The target, a discoidin domain-containing protein from Planctomycetia: MSTKLHDVANQMILGVGLPPQALTASANGSSGDMITGDGPCFAIQQVGTVSGTSPTLAGKIQESSDGSTWSDISGAMFTTVTASTNNQAITFERTKRYLRYVATIGGTSPSFNVAVIVSQQKKQV

The starting binder, a 122-residue nanobody: QVQLVESGGGSVQAGGSLRLSCAASGSTSGIVFMGWYRQAPGKQRELVAAIDFNGNTYYADFVKGRFTISRDNAKNTVYLQMNSLKPEDTAVYYCKAYVLGPGNRRILDQYWGQGTQVTVSS

Predicted structure:
């Protein structure tokens, strides 16, 4: 029984990301409501197996005030991935309530095994 | 260190069902995702299903509607219910955990189980 998995959920918001999956086309993660968080945000993009001809994955985090209209965040972009086994983390600041992961995929018959966490500490309230 | 132990594999006739289990132990406090992958002989390992700590799930297109991933309320064990099995589902099934490292190490560590064989006869 893991009390530390419970402890992570109690100390941090893990509301935006992409569950592990094979991406074969551009996609967005679900919007995450960050209303209970403050301070710096961070995101981790984990890429495993990559296939296809000249495959590219450009990942970024966007923010929104209403969950419908999305804006880029300065500095919240991952370096483009073109090969298997790539791990990146970024730190950024949001000015709006909602965050989401955005993947832009190129190449012929591309496939990227991707998992993404976006996180921020919970407010002390 | 996280250790993953799979169970529930075996042989079954086409159309049958199996339920795989994966128990996580060790330093499990940072597990953010768990999932099932499979590898058939001569093929690449491929994602089957995944679940996050909030209960959100993902399924590969080839298993949609036949398999269900779930987790124990204690959050240390995940299950893969496999129904309507086909001979092409024959593979070694691996459990995987993604673990968020300590707060100042912003990486996702990855841990694999040893795998459990699933064989589906015609």

The site was a largely hydrophobic strand surface, including target Phe42, Ile44, Ala115 and Ile117, with polar Gln46 and a loop carrying Leu18, Pro19 and Pro20. The binder's Phe33, in CDR1, bridged loop and strand. CDR2 reached target Pro20 and Gln21, and CDR3 covered the strands.

Numbering is sequential along each chain, and residues are the binder's unless assigned to the target. Every structure and binding outcome here was computed, with no measurement behind it.

## Trial 1: Thr28 and Gly30

Tyrosine in place of Thr28 and histidine in place of Gly30 made for a far worse predicted binder than the starting design. The original CDR1 residues had only grazed target Ser2 and Val8, and the variant could not be placed reliably. Such marginal contacts did not explain the loss.

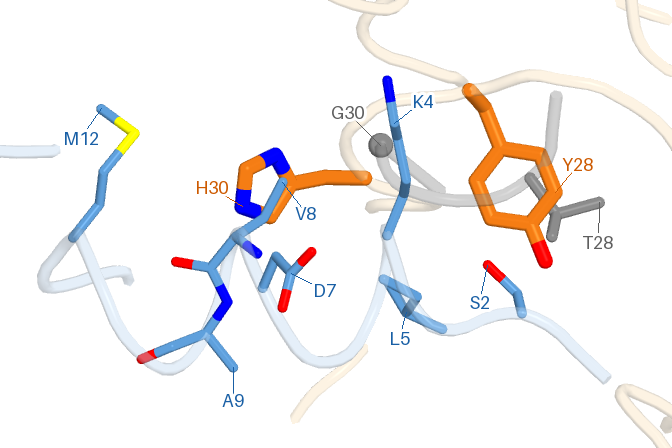
Tyr28 and His30 overlaid on the earlier pose near target Ser2 and Val8, with old side chains gray, new ones orange and target residues blue. The close-ups each come from a single predicted structure, whose polar contacts are dashed; a bond that most other predictions lack is treated as absent in the text.

## Trial 2: Ile31 and Leu100

According to the prediction, the variant with proline in place of Ile31 and isoleucine in place of Leu100 bound far worse than the running best. Ile31 had made no consistent contact, while Leu100 had rested on target Phe42. No dependable pose emerged. Proline may have distorted CDR1, though its effect was not isolated.

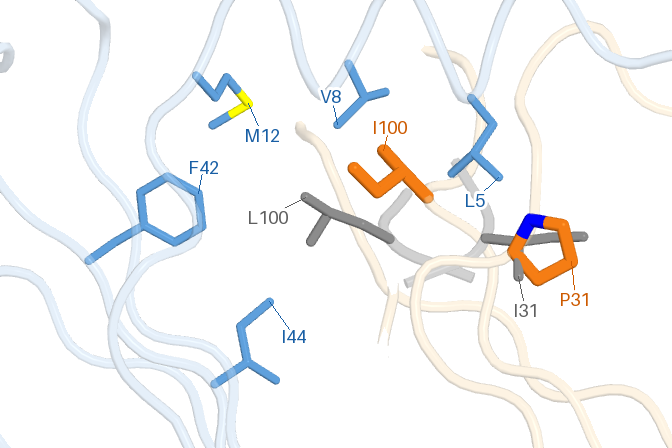
Pro31 and Ile100 overlaid on the earlier pose, with target Val8, Met12 and Phe42.

## Trial 3: Tyr98 and Leu100

Modeling suggested that, with arginine in place of Tyr98 and asparagine in place of Leu100, the binder lost much of its affinity. Tyr98 had lain against target Pro20 and Ala115, and Leu100 against target Phe42. Charged and polar groups probably suited these nonpolar partners poorly, and the variant found no clear seat.

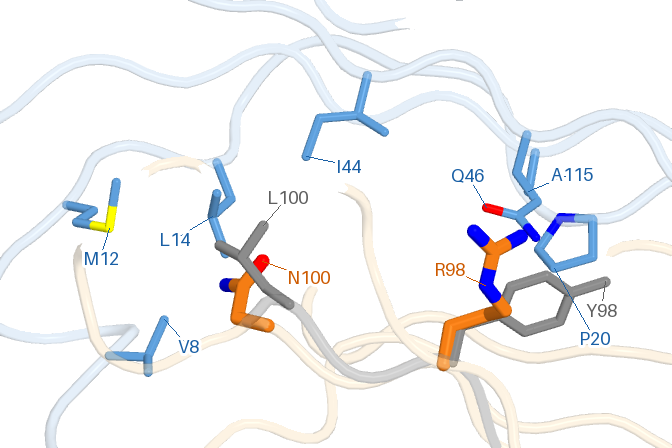
Arg98 and Asn100 superimposed on the earlier pose, near target Pro20, Ile44 and Ala115.

## Trial 4: Gly30 and Gln110

With tyrosine in place of Gly30 and serine in place of Gln110, binding would be expected to suffer badly. Gly30 had skimmed target Val8, and Gln110 had leaned on target Gln46. Serine may have been too short to keep that contact, but without a reliable pose neither mutation could be blamed.

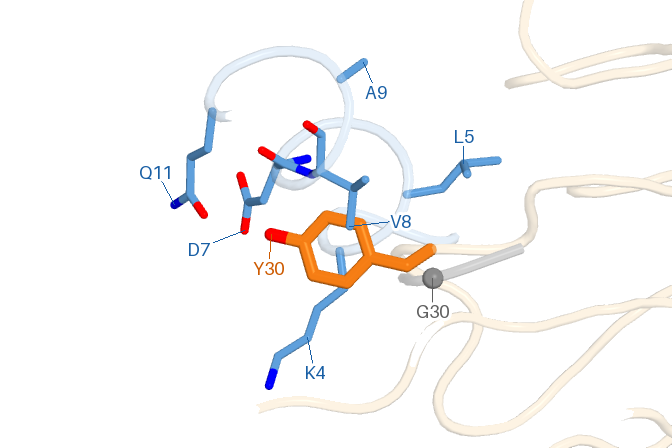
Tyr30 laid onto the earlier pose, beside target Leu5, Val8 and Ala9.

## Trial 5: Gly30 and Phe33

Once it carried serine in place of Gly30 and leucine in place of Phe33, the binder was predicted to bind far more loosely. Gly30 had been peripheral, but Phe33 had spanned target Leu18, Pro19, Pro20, Ala115 and Val116. The variant's placement was uncertain, plausibly because leucine could not replace the broad ring.

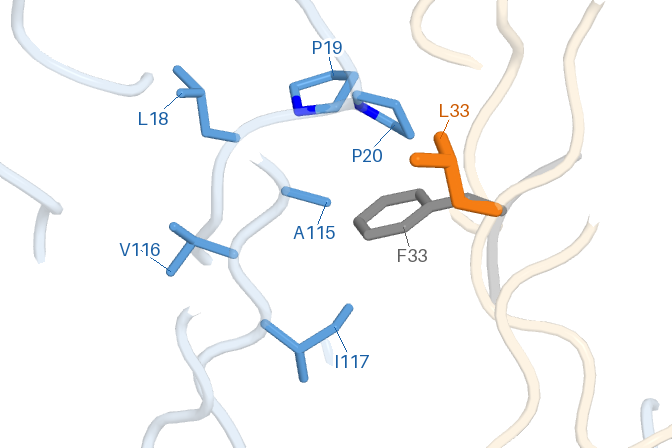
Leu33 overlaid on the earlier pose, among target Leu18, Pro20 and Ala115.

## Trial 6: Phe33 and Tyr58

Glycine in place of Phe33 and aspartate in place of Tyr58 made for a much poorer binder in the model. Glycine removed the ring bridging the target's loop and strand, while aspartate replaced the one against target Gln21. No convincing complex formed, probably because so much packing surface was gone.

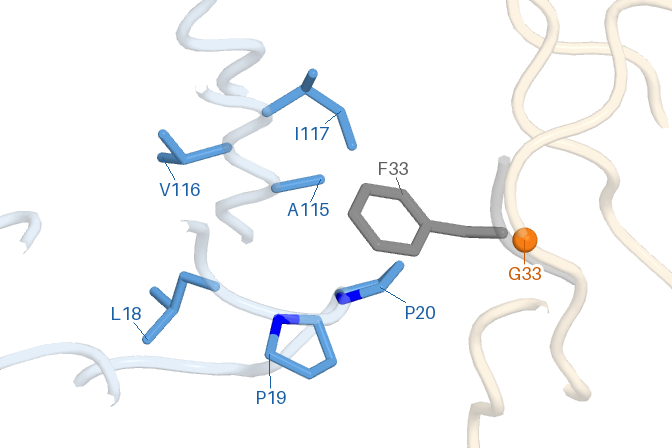
Gly33 superimposed on the earlier pose, facing target Pro19, Pro20 and Val116.

## Trial 7: Tyr58 and Leu108

The variant with histidine in place of Tyr58 and glutamate in place of Leu108 was predicted to bind far worse than the running best. Tyr58 had touched target Gln21, and Leu108 had nestled among target Ile44, Gln46 and Ile117. The pose was unresolved; burying a carboxylate between isoleucines seemed the likelier penalty.

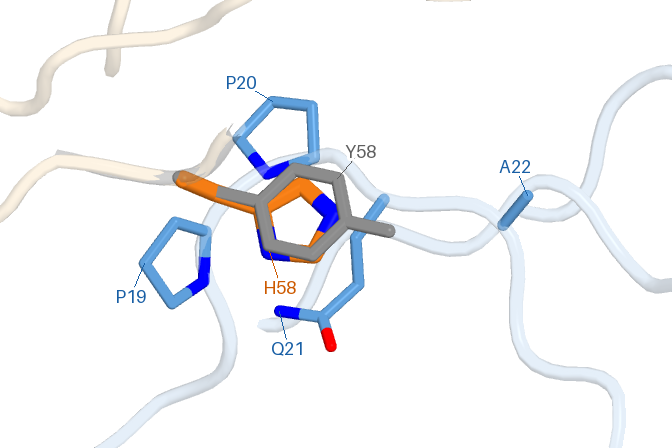
His58 laid onto the earlier pose, near target Pro20, Gln21 and Ala22.

## Trial 8: Val32 and Arg106

Modeling suggested a steep loss of affinity with tyrosine in place of Val32 and phenylalanine in place of Arg106. Val32 had fitted against target Leu14 and Ile117, and Arg106 had hydrogen-bonded to target Thr91. Crowding, the loss of that bond, or both may have left the variant without a settled position.

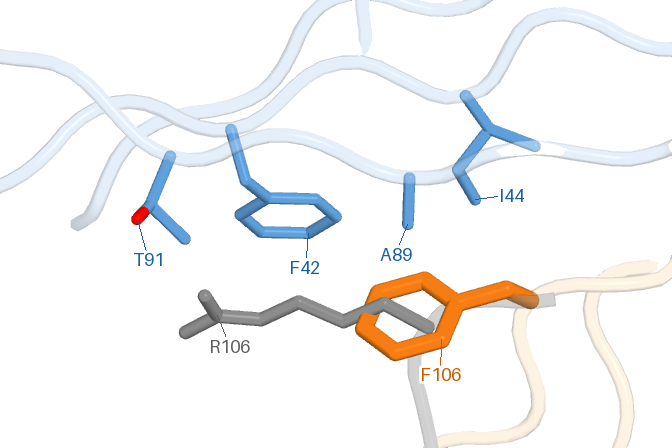
Phe106 with target Phe42, Ala89 and Thr91.

## Trial 9: Leu100 and Gln110

With isoleucine in place of Leu100 and asparagine in place of Gln110, binding would be expected to improve greatly. Ile100 gave up leucine's packing on target Phe42 and only brushed target Val8 and Ile117. Asn110 hydrogen-bonded to target Gln46, where glutamine had merely packed. The shorter amide may have been better placed, though the mutations were not separated. Isoleucine's presence here also pointed to proline as the trouble in trial 2. This variant became the running best.

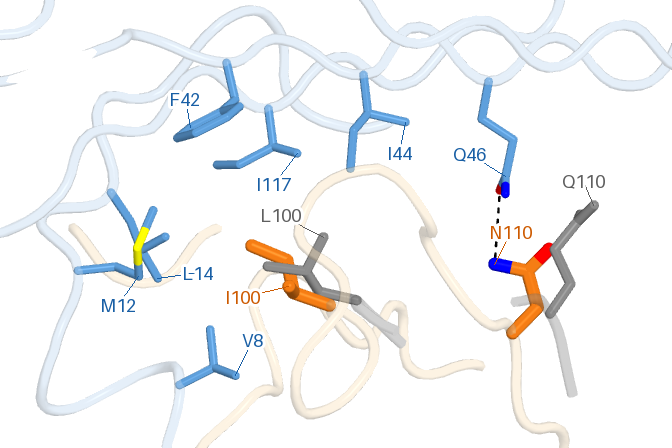
Ile100 and Asn110 with target Val8, Phe42, Gln46 and Ile117.

## Trial 10: Asn54 and Asn110

Once given phenylalanine in place of Asn54 and valine in place of Asn110, the modeled binder held the target far more loosely. Asn54 had scarcely reached target Val16, whereas Asn110 had bonded to target Gln46. Valine's side chain could make no such bond, perhaps explaining why no trustworthy pose remained.

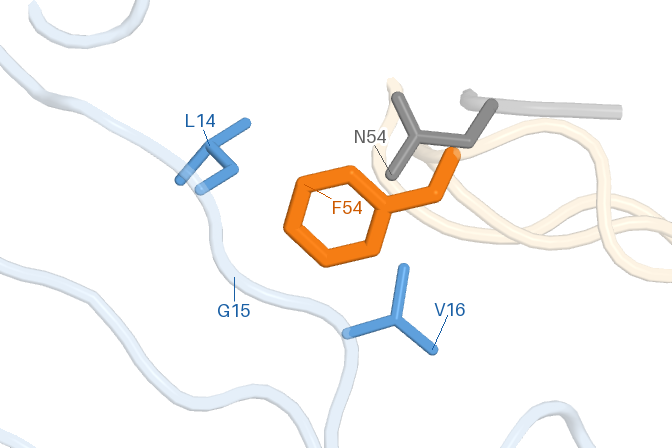
Phe54 overlaid on the earlier pose, beside target Leu14, Gly15 and Val16.

## Trial 11: Ser29 and Leu108

Aspartate in place of Ser29 and phenylalanine in place of Leu108 made for a far weaker predicted binder. Ser29 had hydrogen-bonded to target Asp7, which would probably repel another carboxylate. Leu108 had packed against target Ile44 and Gln46, its backbone bonding to the latter, and a ring may have disturbed that fit. The variant had no well-defined placement.

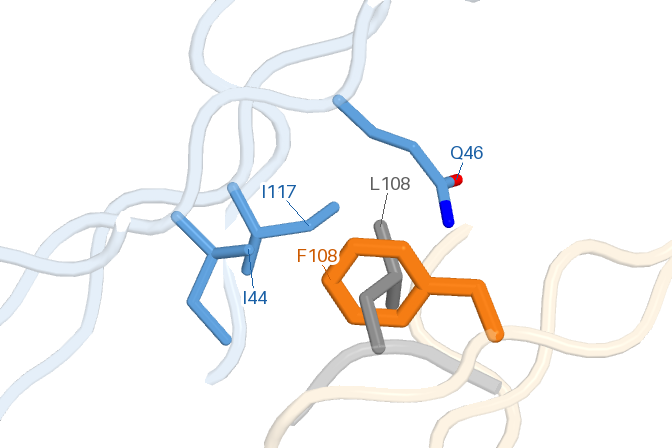
Phe108 with target Ile44, Gln46 and Ile117.

## Trial 12: Gly30 and Tyr98

According to the prediction, the variant with tyrosine in place of Gly30 and tryptophan in place of Tyr98 bound better than the running best. Tyr30 packed against target Val8, whereas glycine had lacked a steady partner. Trp98 stayed on target Pro20 and exchanged packing on target Ala115 for a hydrogen bond to target Gln46, its indole offering both nonpolar surface and a donor. Elsewhere, Ile100 gained target Met12 and Phe33 lost target Val116. Tyr30, also present in trial 4, was evidently acceptable in this company. Both mutations were carried forward.

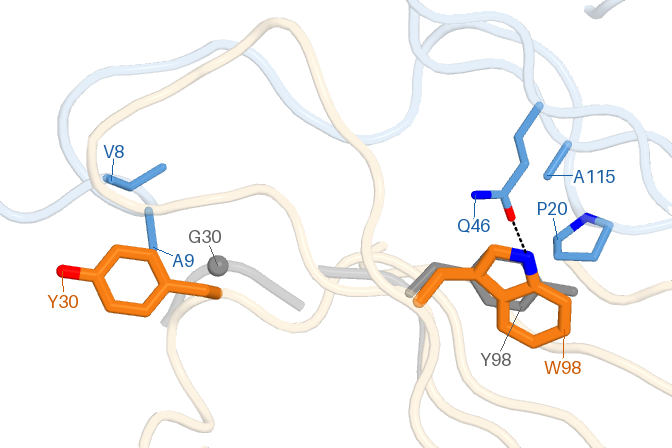
Tyr30 and Trp98 with target Val8, Pro20 and Gln46.

## Trial 13: Phe53 and Asn110

Modeling suggested that, with serine in place of Phe53 and glutamine in place of Asn110, the binder roughly retained its affinity. Ser53 kept the contact with target Leu14, while Gln110 packed on target Gln46 without the hydrogen bond. Phe33 picked up target Leu18 and Val116, and Asn54 met target Gly15, perhaps in compensation. The Asn110 bond thus seemed dispensable here. Neither mutation was kept.

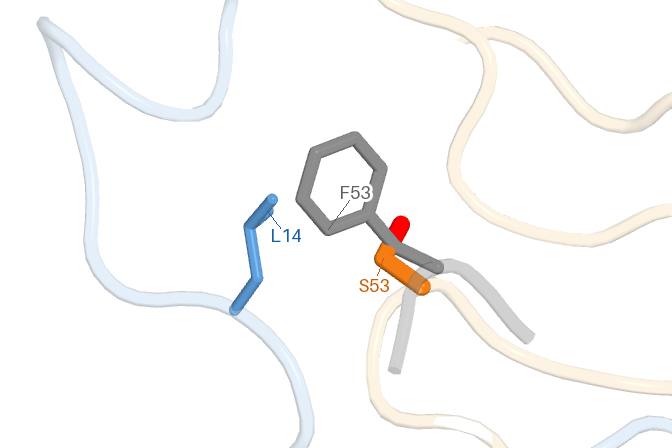
Ser53 beside target Leu14.

## Trial 14: Phe33 and Arg105

With isoleucine in place of Phe33 and valine in place of Arg105, predicted binding was severely compromised. Phe33 had covered target Pro19, Pro20, Ala115 and Ile117, and Arg105 had stretched along target Met12 and Phe42. The shorter, branched replacements probably lacked the reach, and no credible pose appeared.

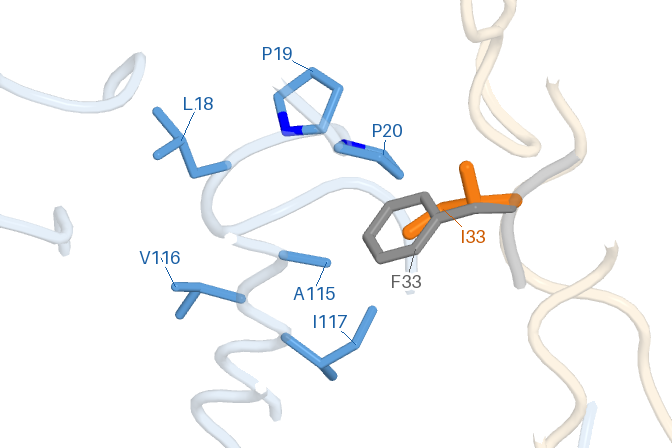
Ile33 superimposed on the earlier pose, among target Pro20, Ala115 and Ile117.

## Trial 15: Tyr30 and Val32

Once it had phenylalanine in place of Tyr30 and leucine in place of Val32, the binder was computed to bind far more loosely. The ring at position 30 moved from target Val8 to target Leu5 and Leu14, while Leu32 stayed on target Ile117. The whole pose shifted. Phe33 traded target Ala115 for Val16, Tyr58 traded target Pro20 and Gln21 for Pro19, and Arg106 met target Phe42. Either the missing hydroxyl or the longer leucine could have displaced the binder.

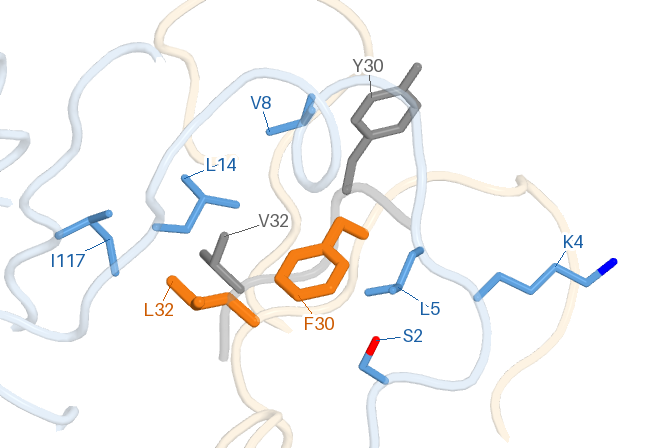
Phe30 and Leu32 with target Leu5, Val8, Leu14 and Ile117.

## Trial 16: Ala50 and Phe53

Serine in place of Ala50 and tyrosine in place of Phe53 made for a better predicted binder. Each added a hydroxyl while preserving its packing. Ser50 stayed on target Pro20 and hydrogen-bonded to its backbone; Tyr53 stayed on target Leu14 and bonded to target Asn10.

Tyr30, Val32 and Phe33 gained target Met12, Leu14 and Leu18, respectively. Tyr58 lost target Pro20 and its bond to the backbone of target Ala22, and Ile100 lost target Ile44. The gains apparently outweighed the losses, and both mutations were kept.

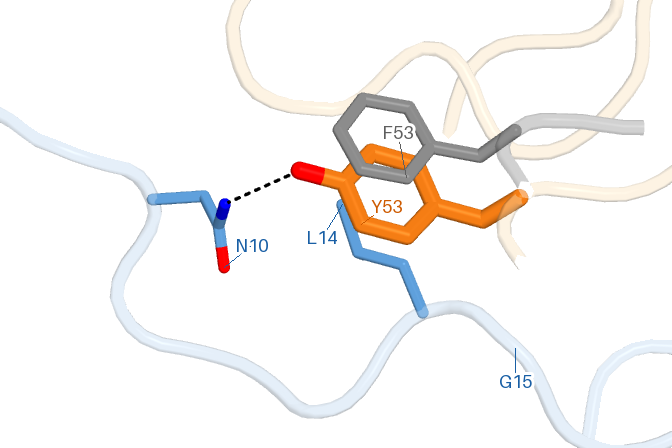
Tyr53 with target Asn10, Leu14 and Gly15.

## The best design

The best design overall came from trial 16: QVQLVESGGGSVQAGGSLRLSCAASGSTSYIVFMGWYRQAPGKQRELVASIDYNGNTYYADFVKGRFTISRDNAKNTVYLQMNSLKPEDTAVYYCKAWVIGPGNRRILDNYWGQGTQVTVSS

It differed from the start at Tyr30, Ser50, Tyr53, Trp98, Ile100 and Asn110, and was predicted to bind far better, through a confidently modeled interface.

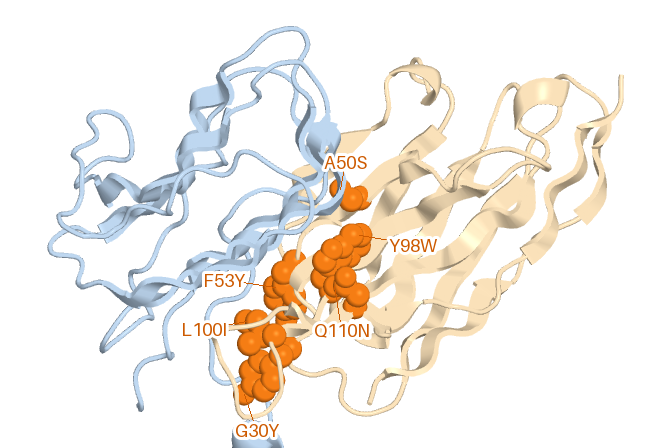
The final complex, with the target pale blue, the binder pale orange and the mutated side chains as orange spheres.

## What the target wanted

The predictions favored a closely fitted hydrophobic center: aromatic Phe33 between target Pro20 and the strand bearing Ala115, compact Val32 and aliphatic Leu108 on target Ile117, and Trp98 on target Pro20. Ile100 and the long Arg105 covered target Met12 and Phe42, and Tyr58 rested on target Gln21.

Around that center they favored hydrogen-bonding groups. Trp98, Asn110 and the Leu108 backbone engaged target Gln46, although glutamine at 110 was tolerated. Hydroxyl-bearing residues suited the loops, with Tyr53 bonding to target Asn10, and Tyr30 and Ser50 to the backbones of target Gln11 and Pro20.

They disfavored variants that shrank Phe33, enlarged Val32, put charge at 98 or 108, or introduced a ring at 108 or proline at 31. Since every mutation came with a partner, each of these preferences remained an inference.